Engineer: The target is an EthD domain-containing protein from Mycosphaerellales.

Target sequence: MPPPTYTLTILYPAGTTFNMPYYLSTHMPLAEKHWKPYGAQSWKVVQLPHDAPYCVQATVKWGSREEFLKALAGPEVEEIKGDVKNFSDREPIMLVGEVVGSSS

Starting minibinder: SSSAFGFSEDEEILLRAMRAFFKTGPKSPRSFREVLKILKEIAKRPSRDARDLLYIAVDILLDHSEGVSEEDKREVEEVRESLQ

Here is the predicted structure of the unmutated complex.
């Protein structure tokens, strides 16, 4: 049986000065380019309501925890992390976990 | 950093070591030996959570072992064997 998929969730705090056009047109494609060879599969970005504790949520689906860990150990992550200052004045919070159930 | 993911201290050390290895150049036998020392230390008492990264780090070192002494390669293999 294949290993469970793995989800990276990225949350930017409420009050962040956030450049959504840059994020969608530049940052997420940059991350996809670097992470796809490691097993990143898809991403989604949600603009959260202004009264929520976070303003932006992104999710990245990975084929497995092992693939995710290899991506983090690789050299490409430094460029991705270094790009955050170009669209956000705050560091994100990151959550990770195995998918233990889904409708698809 | 890596601590935002809830990684253990050993996992954070391994991730930083591997990123530094790539930054300073995987063609350096000195960089290889520096990472190998870290792997050997962590592998003495590997936490359950660190085992995956230890295996990953071993694979990365072996994939970048061109020009590295046979003794250093053997030591990496010994770390892998010790994790079983």

Analyst: Every structure and outcome here is a computed prediction, not a laboratory measurement.

Engineer: The first trial puts E11→K and L15→F into the binder's first helix. What happens?

Analyst: The pair is expected to reduce affinity sharply. E11 forms a salt bridge with target R65, and L15 rests against target L72 and A73, but the variant has no reliable pose. Lysine could repel R65 and phenylalanine could crowd its site, though the effects can't be separated.

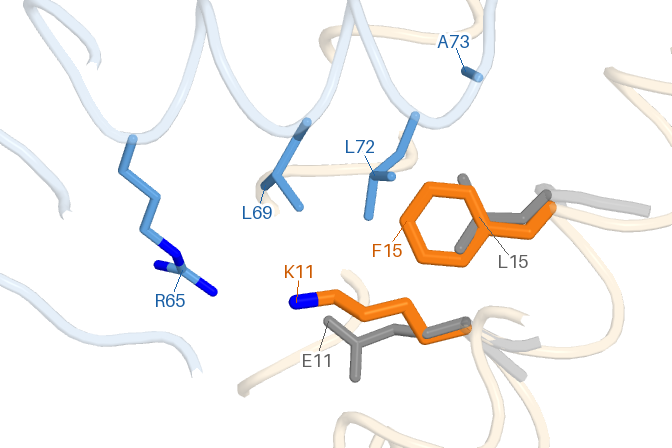
Binder edits L15→F and E11→K with target R65, L69, L72 and A73; old side chains are gray, new ones orange and target residues blue. These views use one predicted model apiece and draw its polar contacts as dashes; only those that persist from model to model count as bonds in the text.

Engineer: What about I56→V, in the third helix?

Analyst: That is predicted to be beneficial, and it enters the parent sequence. Valine keeps isoleucine's contacts with target L69 and K70. Binder D59 gains a salt bridge to K70, while binder R19 leaves target V77. The new bridge may account for the gain.

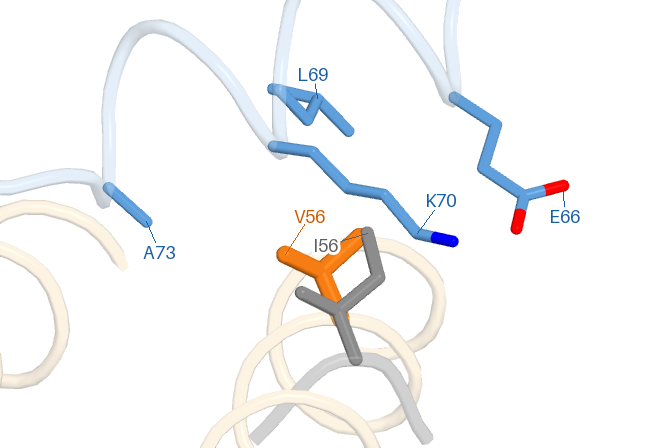
I56→V with target E66, L69, K70 and A73.

Engineer: And A4→G with F5→W, in the N-terminal loop?

Analyst: This is expected to be a weaker binder. Glycine loses most of alanine's contact with target M94. Tryptophan occupies the same hydrophobic patch as phenylalanine: target L8, F68, L72, M94 and V96. Lost packing, a looser backbone or the larger ring could be responsible.

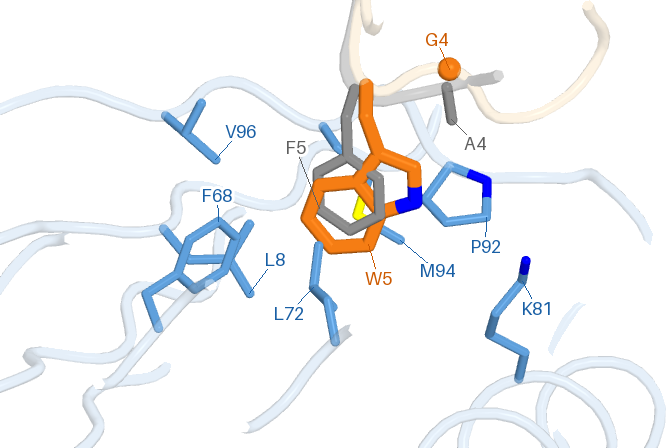
F5→W and A4→G with target L8, F68, L72, M94 and V96.

Engineer: How does D59→A fare in the third helix?

Analyst: It is inferior by the score. Aspartate sits near the like charge of target E66 but pairs with target K70, whereas alanine holds no lasting contact. The attraction apparently outweighs the repulsion.

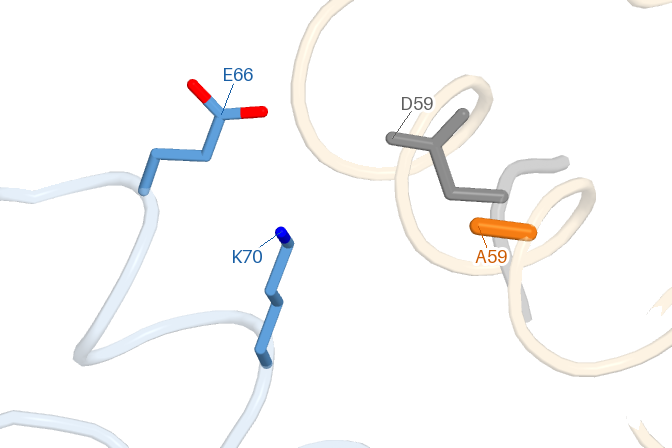
D59→A with target E66 and K70.

Engineer: And D59→Q?

Analyst: Glutamine is predicted to be deleterious too. It only grazes target K70, and binder E11 loses its bridge to target R65. Both neutral replacements suggest that the negative charge matters, so D59 stays.

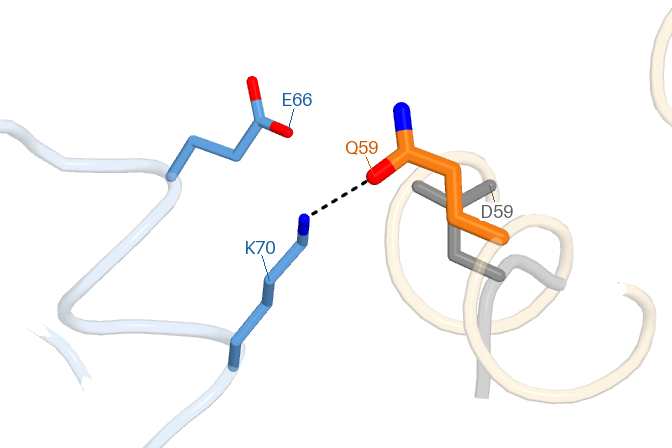
D59→Q with target E66 and K70.

Engineer: Next is M18→S in the first helix, with D52→N in the third.

Analyst: Together they are expected to reduce affinity greatly. In the parent sequence, M18 covers target A73 and D52 pairs with target R65. The variant can't be placed with confidence. It gives up both a hydrophobic side chain and a charge, and either might matter.

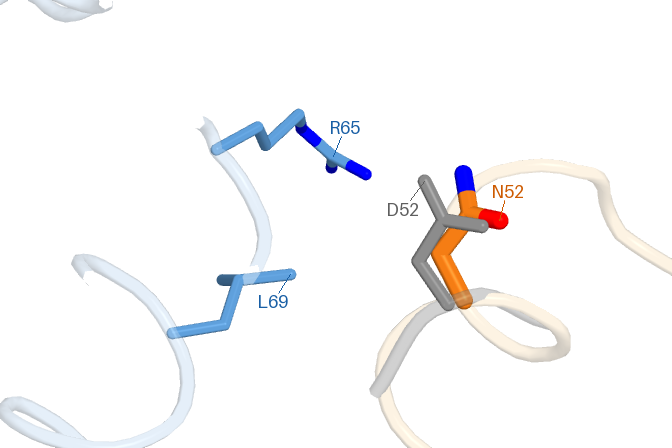
D52→N with target R65 and L69, the variant overlaid on the earlier pose.

Engineer: What do E11→D and the loop edit D49→N do?

Analyst: The result is far inferior by the score. The shorter D11 loses the bridge to target R65, which N49, previously out of steady contact, only brushes. The binder shifts, breaking the salt bridges from its R19 to target E78 and its D59 to target K70. Which edit drives the shift is unclear.

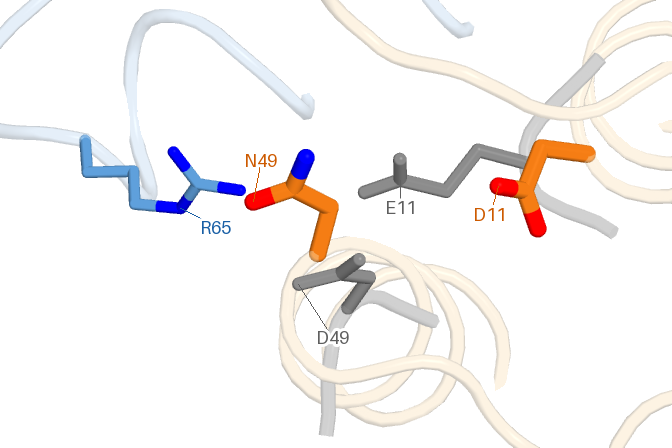
E11→D and D49→N with target R65.

Engineer: Suppose we combine S1→E, A4→F, E11→Q and M18→N.

Analyst: That is expected to be a much weaker binder. S1 has no steady partner, but A4 touches target M94, E11 pairs with target R65, and M18 meets target A73. No dependable pose emerges afterward, so the loss can't be assigned to one edit.

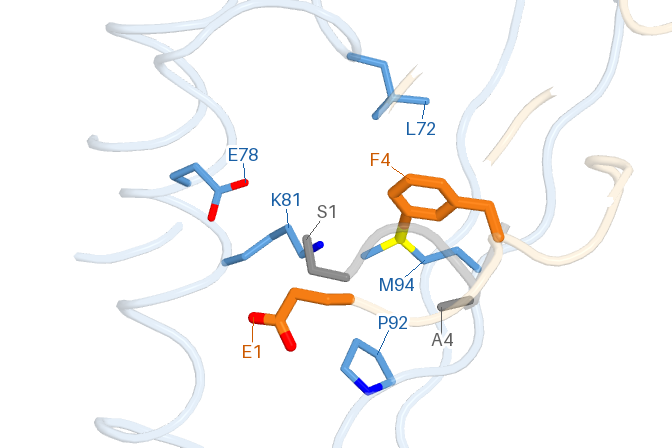
A4→F and S1→E with target L72, E78, K81, P92 and M94.

Engineer: How about A4→W with L15→K?

Analyst: The combination is predicted to be strongly deleterious. A4 lies against target M94 and L15 against target L72 and A73, while the variant's placement is uncertain. Burying a charged lysine on that nonpolar surface could be costly, but this trial doesn't isolate it.

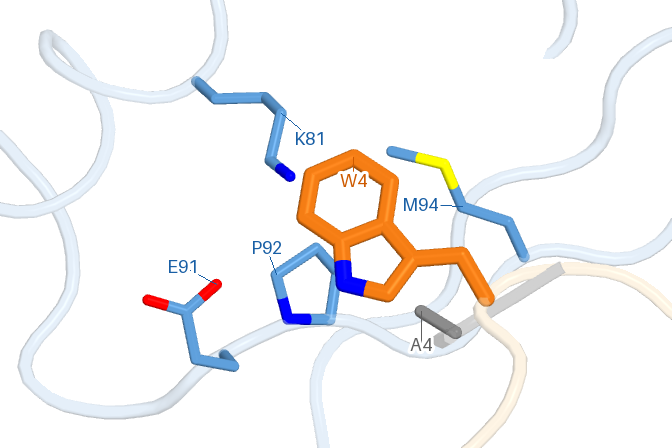
A4→W with target K81, E91, P92 and M94.

Engineer: And the loop edits F5→Y and F7→L?

Analyst: They are expected to reduce affinity. Tyrosine keeps most of the hydrophobic patch but loses target L8. Leucine gives up F7's contacts with target L69 and L72 and just skims target R65. A plausible reading is that the phenylalanine pair covers this surface better.

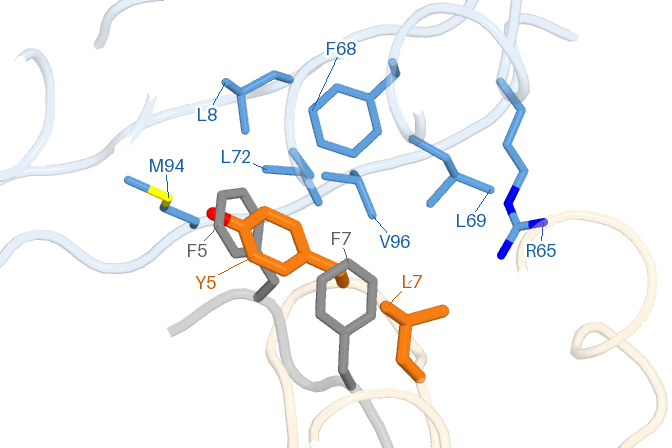
F5→Y and F7→L with target L8, R65, F68, L69, L72, M94 and V96.

Engineer: What does S1→E do alone?

Analyst: It is inferior by the score. Neither residue holds a contact with the target from the binder's tip, so the contacts don't explain this.

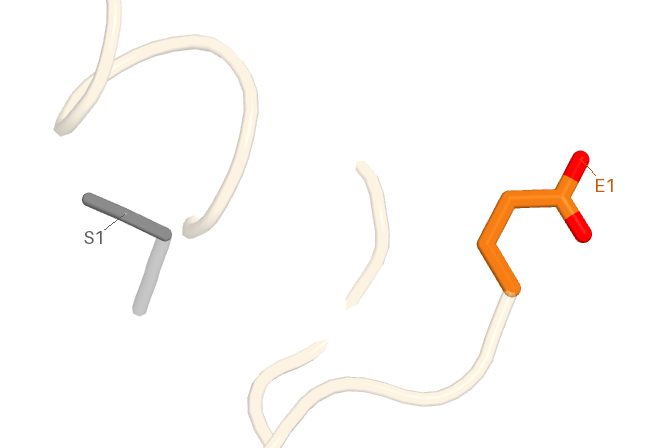
S1→E, the old binder overlaid on the new pose, with no target residue near enough to draw.

Engineer: What about F7→Y with L53→I, in the third helix?

Analyst: That pair is expected to reduce affinity severely. F7 and L53 both lean on target L69, and F7 also reaches target L72. The variant lacks a trustworthy pose. An added hydroxyl or altered branching might disturb this nonpolar cluster.

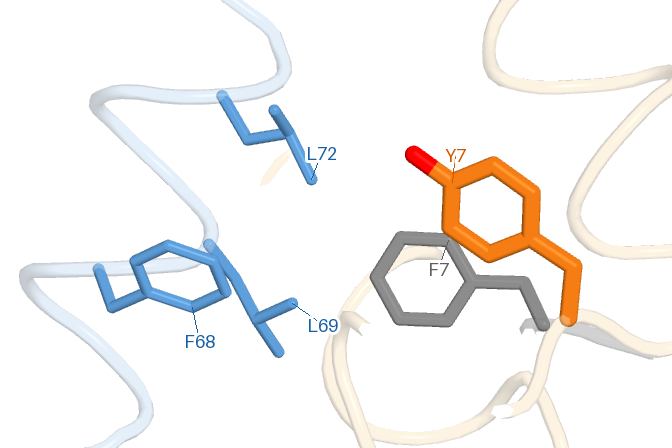
F7→Y with target F68, L69 and L72, the variant overlaid on the earlier pose.

Engineer: Now A4→W with F22→Q, in the first helix.

Analyst: This is expected to be a much stronger binder, and it becomes the parent sequence. Where alanine reaches only target M94, tryptophan also spreads over target K81, V84, E91 and P92, hydrogen bonding to E91. Its ring offers both a broad surface and an NH donor. Q22 gives up phenylalanine's contact with target G74, keeps target P75 and hydrogen bonds to the backbone of target A73. Binder R19 also engages A73 and P75, although binder E11 loses target R65 and binder L53 eases off target L69.

Neither edit earns the credit alone, but W4 can evidently be accommodated, which casts suspicion on L15→K in their earlier pairing.

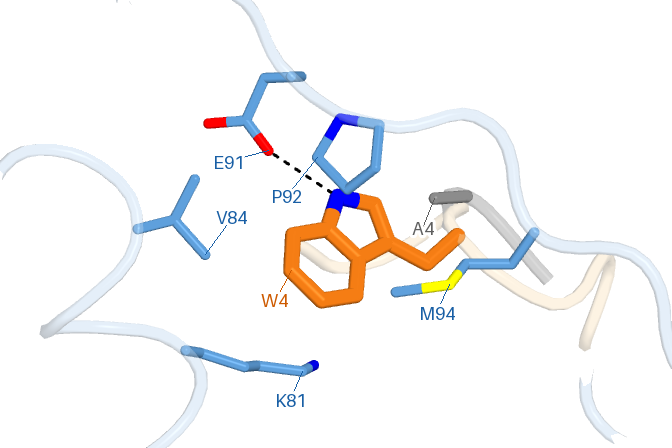
A4→W with target K81, V84, E91, P92 and M94.

Engineer: From there, what do Q22→I and L53→I do?

Analyst: They are predicted to be deleterious. I53 sits more firmly on target L69 than leucine does. I22 still touches target P75, but its side chain can't hydrogen bond to target A73, and that lost bond may be the cost.

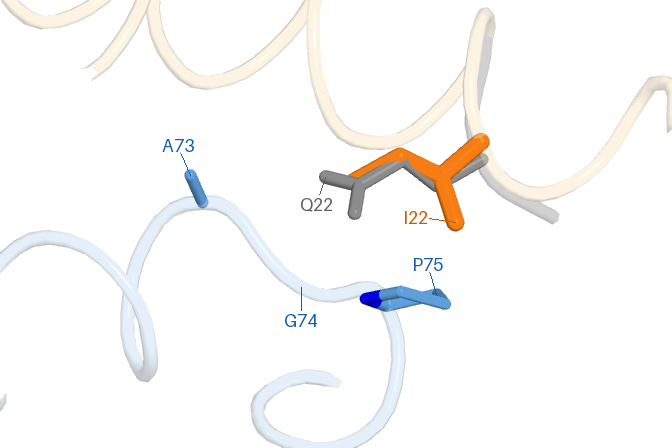
Q22→I with target A73, G74 and P75.

Engineer: And S1→E with F7→W?

Analyst: That variant is far inferior by the score. E1 again finds no partner, and W7 meets target L69 and L72 just as F7 does, so the contacts leave the drop unexplained. S1→E alone costs less in an earlier parent sequence, hinting that the bulkier ring contributes.

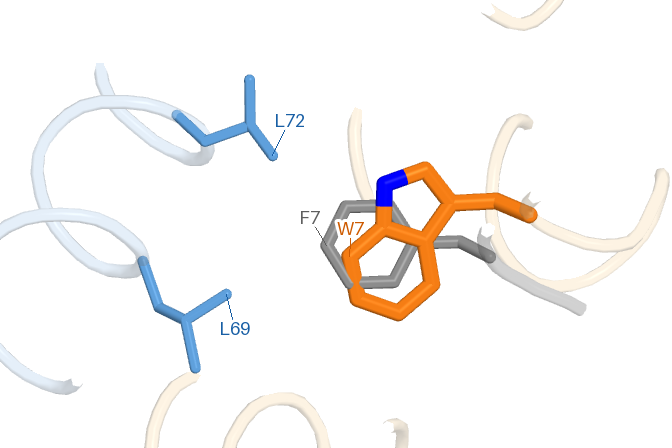
F7→W with target L69 and L72.

Engineer: What follows from I38→T, D52→E, V56→I and G67→N?

Analyst: The set is expected to enhance affinity and is carried into the parent sequence. The longer E52 keeps the salt bridge to target R65 and also reaches target L69, where binder L53 regains its hold. I56 touches target L69 and K70, as valine does. Binder positions 38, in the second helix, and 67, in a loop, have no steady target contact before or after. The extra packing around L69 may help, but no edit is isolated, and isoleucine's return shows that valine isn't essential.

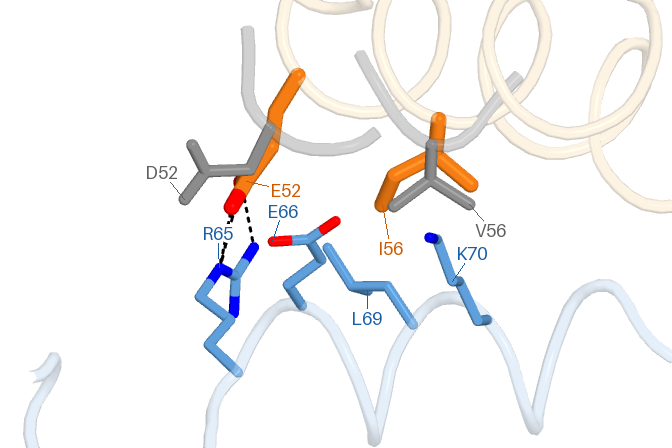
V56→I and D52→E with target R65, E66, L69 and K70.

Engineer: How does F5→H fare?

Analyst: Histidine is predicted to be deleterious. It leaves phenylalanine's hydrophobic site, touching target I93 and L95 and forming backbone hydrogen bonds with target M94 and V96. Binder W4 moves to target L8 and L72, abandoning target K81, V84 and its bond to E91. The more polar ring seems to suit the patch poorly, and the new backbone bonds apparently don't compensate.

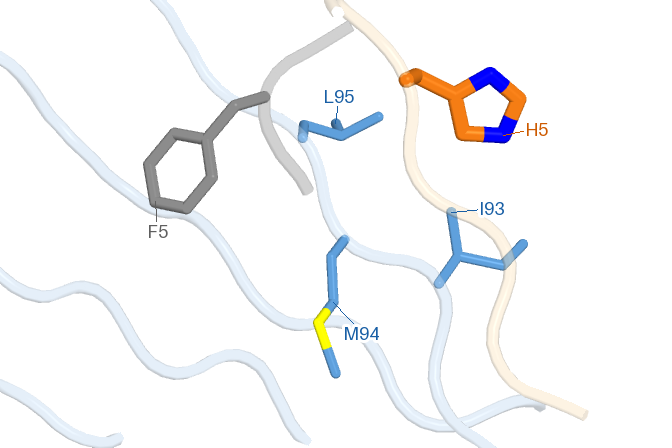
F5→H with target I93, M94 and L95, the old binder overlaid on the new pose.

Engineer: And R19→I, in the first helix?

Analyst: A large reduction in affinity is expected. Arginine runs along target A73, G74, P75, V77 and E78, hydrogen bonds to the backbones of L72 and A73, and forms a salt bridge with E78. Isoleucine touches L72, A73, V77 and E78, but those polar links vanish. Binder W4 also slips from target V84, E91 and P92. Arginine's reach and charge appear to anchor this region.

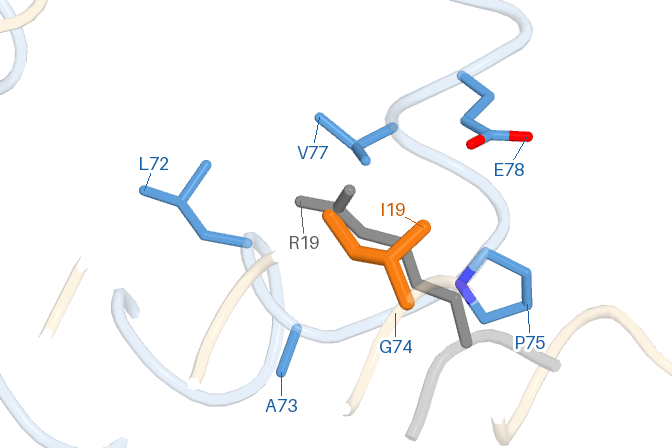
R19→I with target L72, A73, G74, P75, V77 and E78.

Engineer: What about S1→T, Q22→K, L53→M and I56→G?

Analyst: This is expected to be a far weaker binder. S1 has no steady contact, but Q22 bonds to target A73, and L53 and I56 cover target L69. No credible pose is found for the variant. Glycine removes packing and tends to destabilize helices, making it one suspect among these edits.

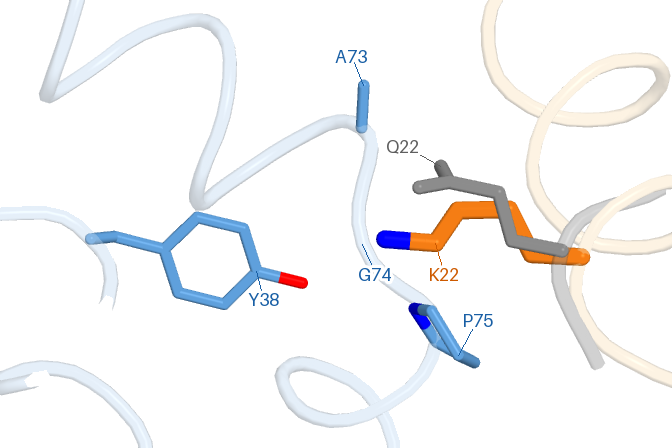
Q22→K with target Y38, A73, G74 and P75, the variant overlaid on the earlier pose.

Engineer: Which design is best overall?

Analyst: The one carrying A4→W, F22→Q, I38→T, D52→E and G67→N, with position 56 back at isoleucine. It is far superior to the start by the score, and its interface is predicted with confidence.

Final sequence: SSSWFGFSEDEEILLRAMRAFQKTGPKSPRSFREVLKTLKEIAKRPSRDARELLYIAVDILLDHSENVSEEDKREVEEVRESLQ

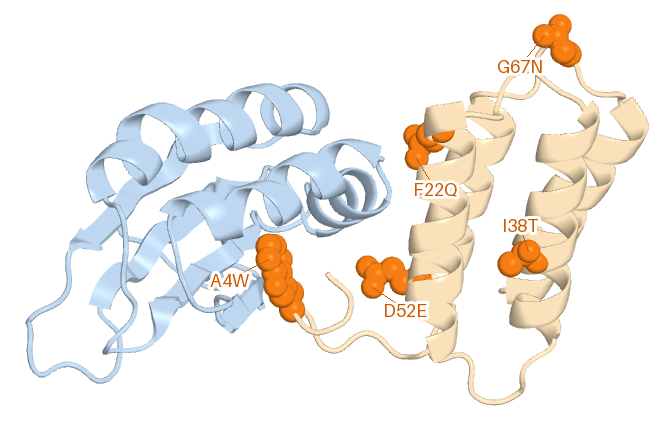
The whole final complex, target pale blue and binder pale orange, with side chains that differ from the start as orange spheres.

Engineer: What does this target want from a binder?

Analyst: The predictions favor an aromatic loop: F5 on the hydrophobic patch around target L8, F68 and M94, F7 on target L69 and L72, and W4 reaching target E91. In the binder's first helix, they favor nonpolar L15 and M18 over target A73, a hydrogen-bonding Q22, and R19 linking to the target backbone and E78. In the third, they favor aliphatic residues at 53 and 56 over target L69, with acids at 52 and 59 facing target R65 and K70.

The clearest things to avoid are neutralizing D59, making R19 hydrophobic, putting histidine at 5 and placing glutamate at 1. Other replacements for F5, F7, L15 and M18 also look unfavorable, though that evidence comes only from combined edits.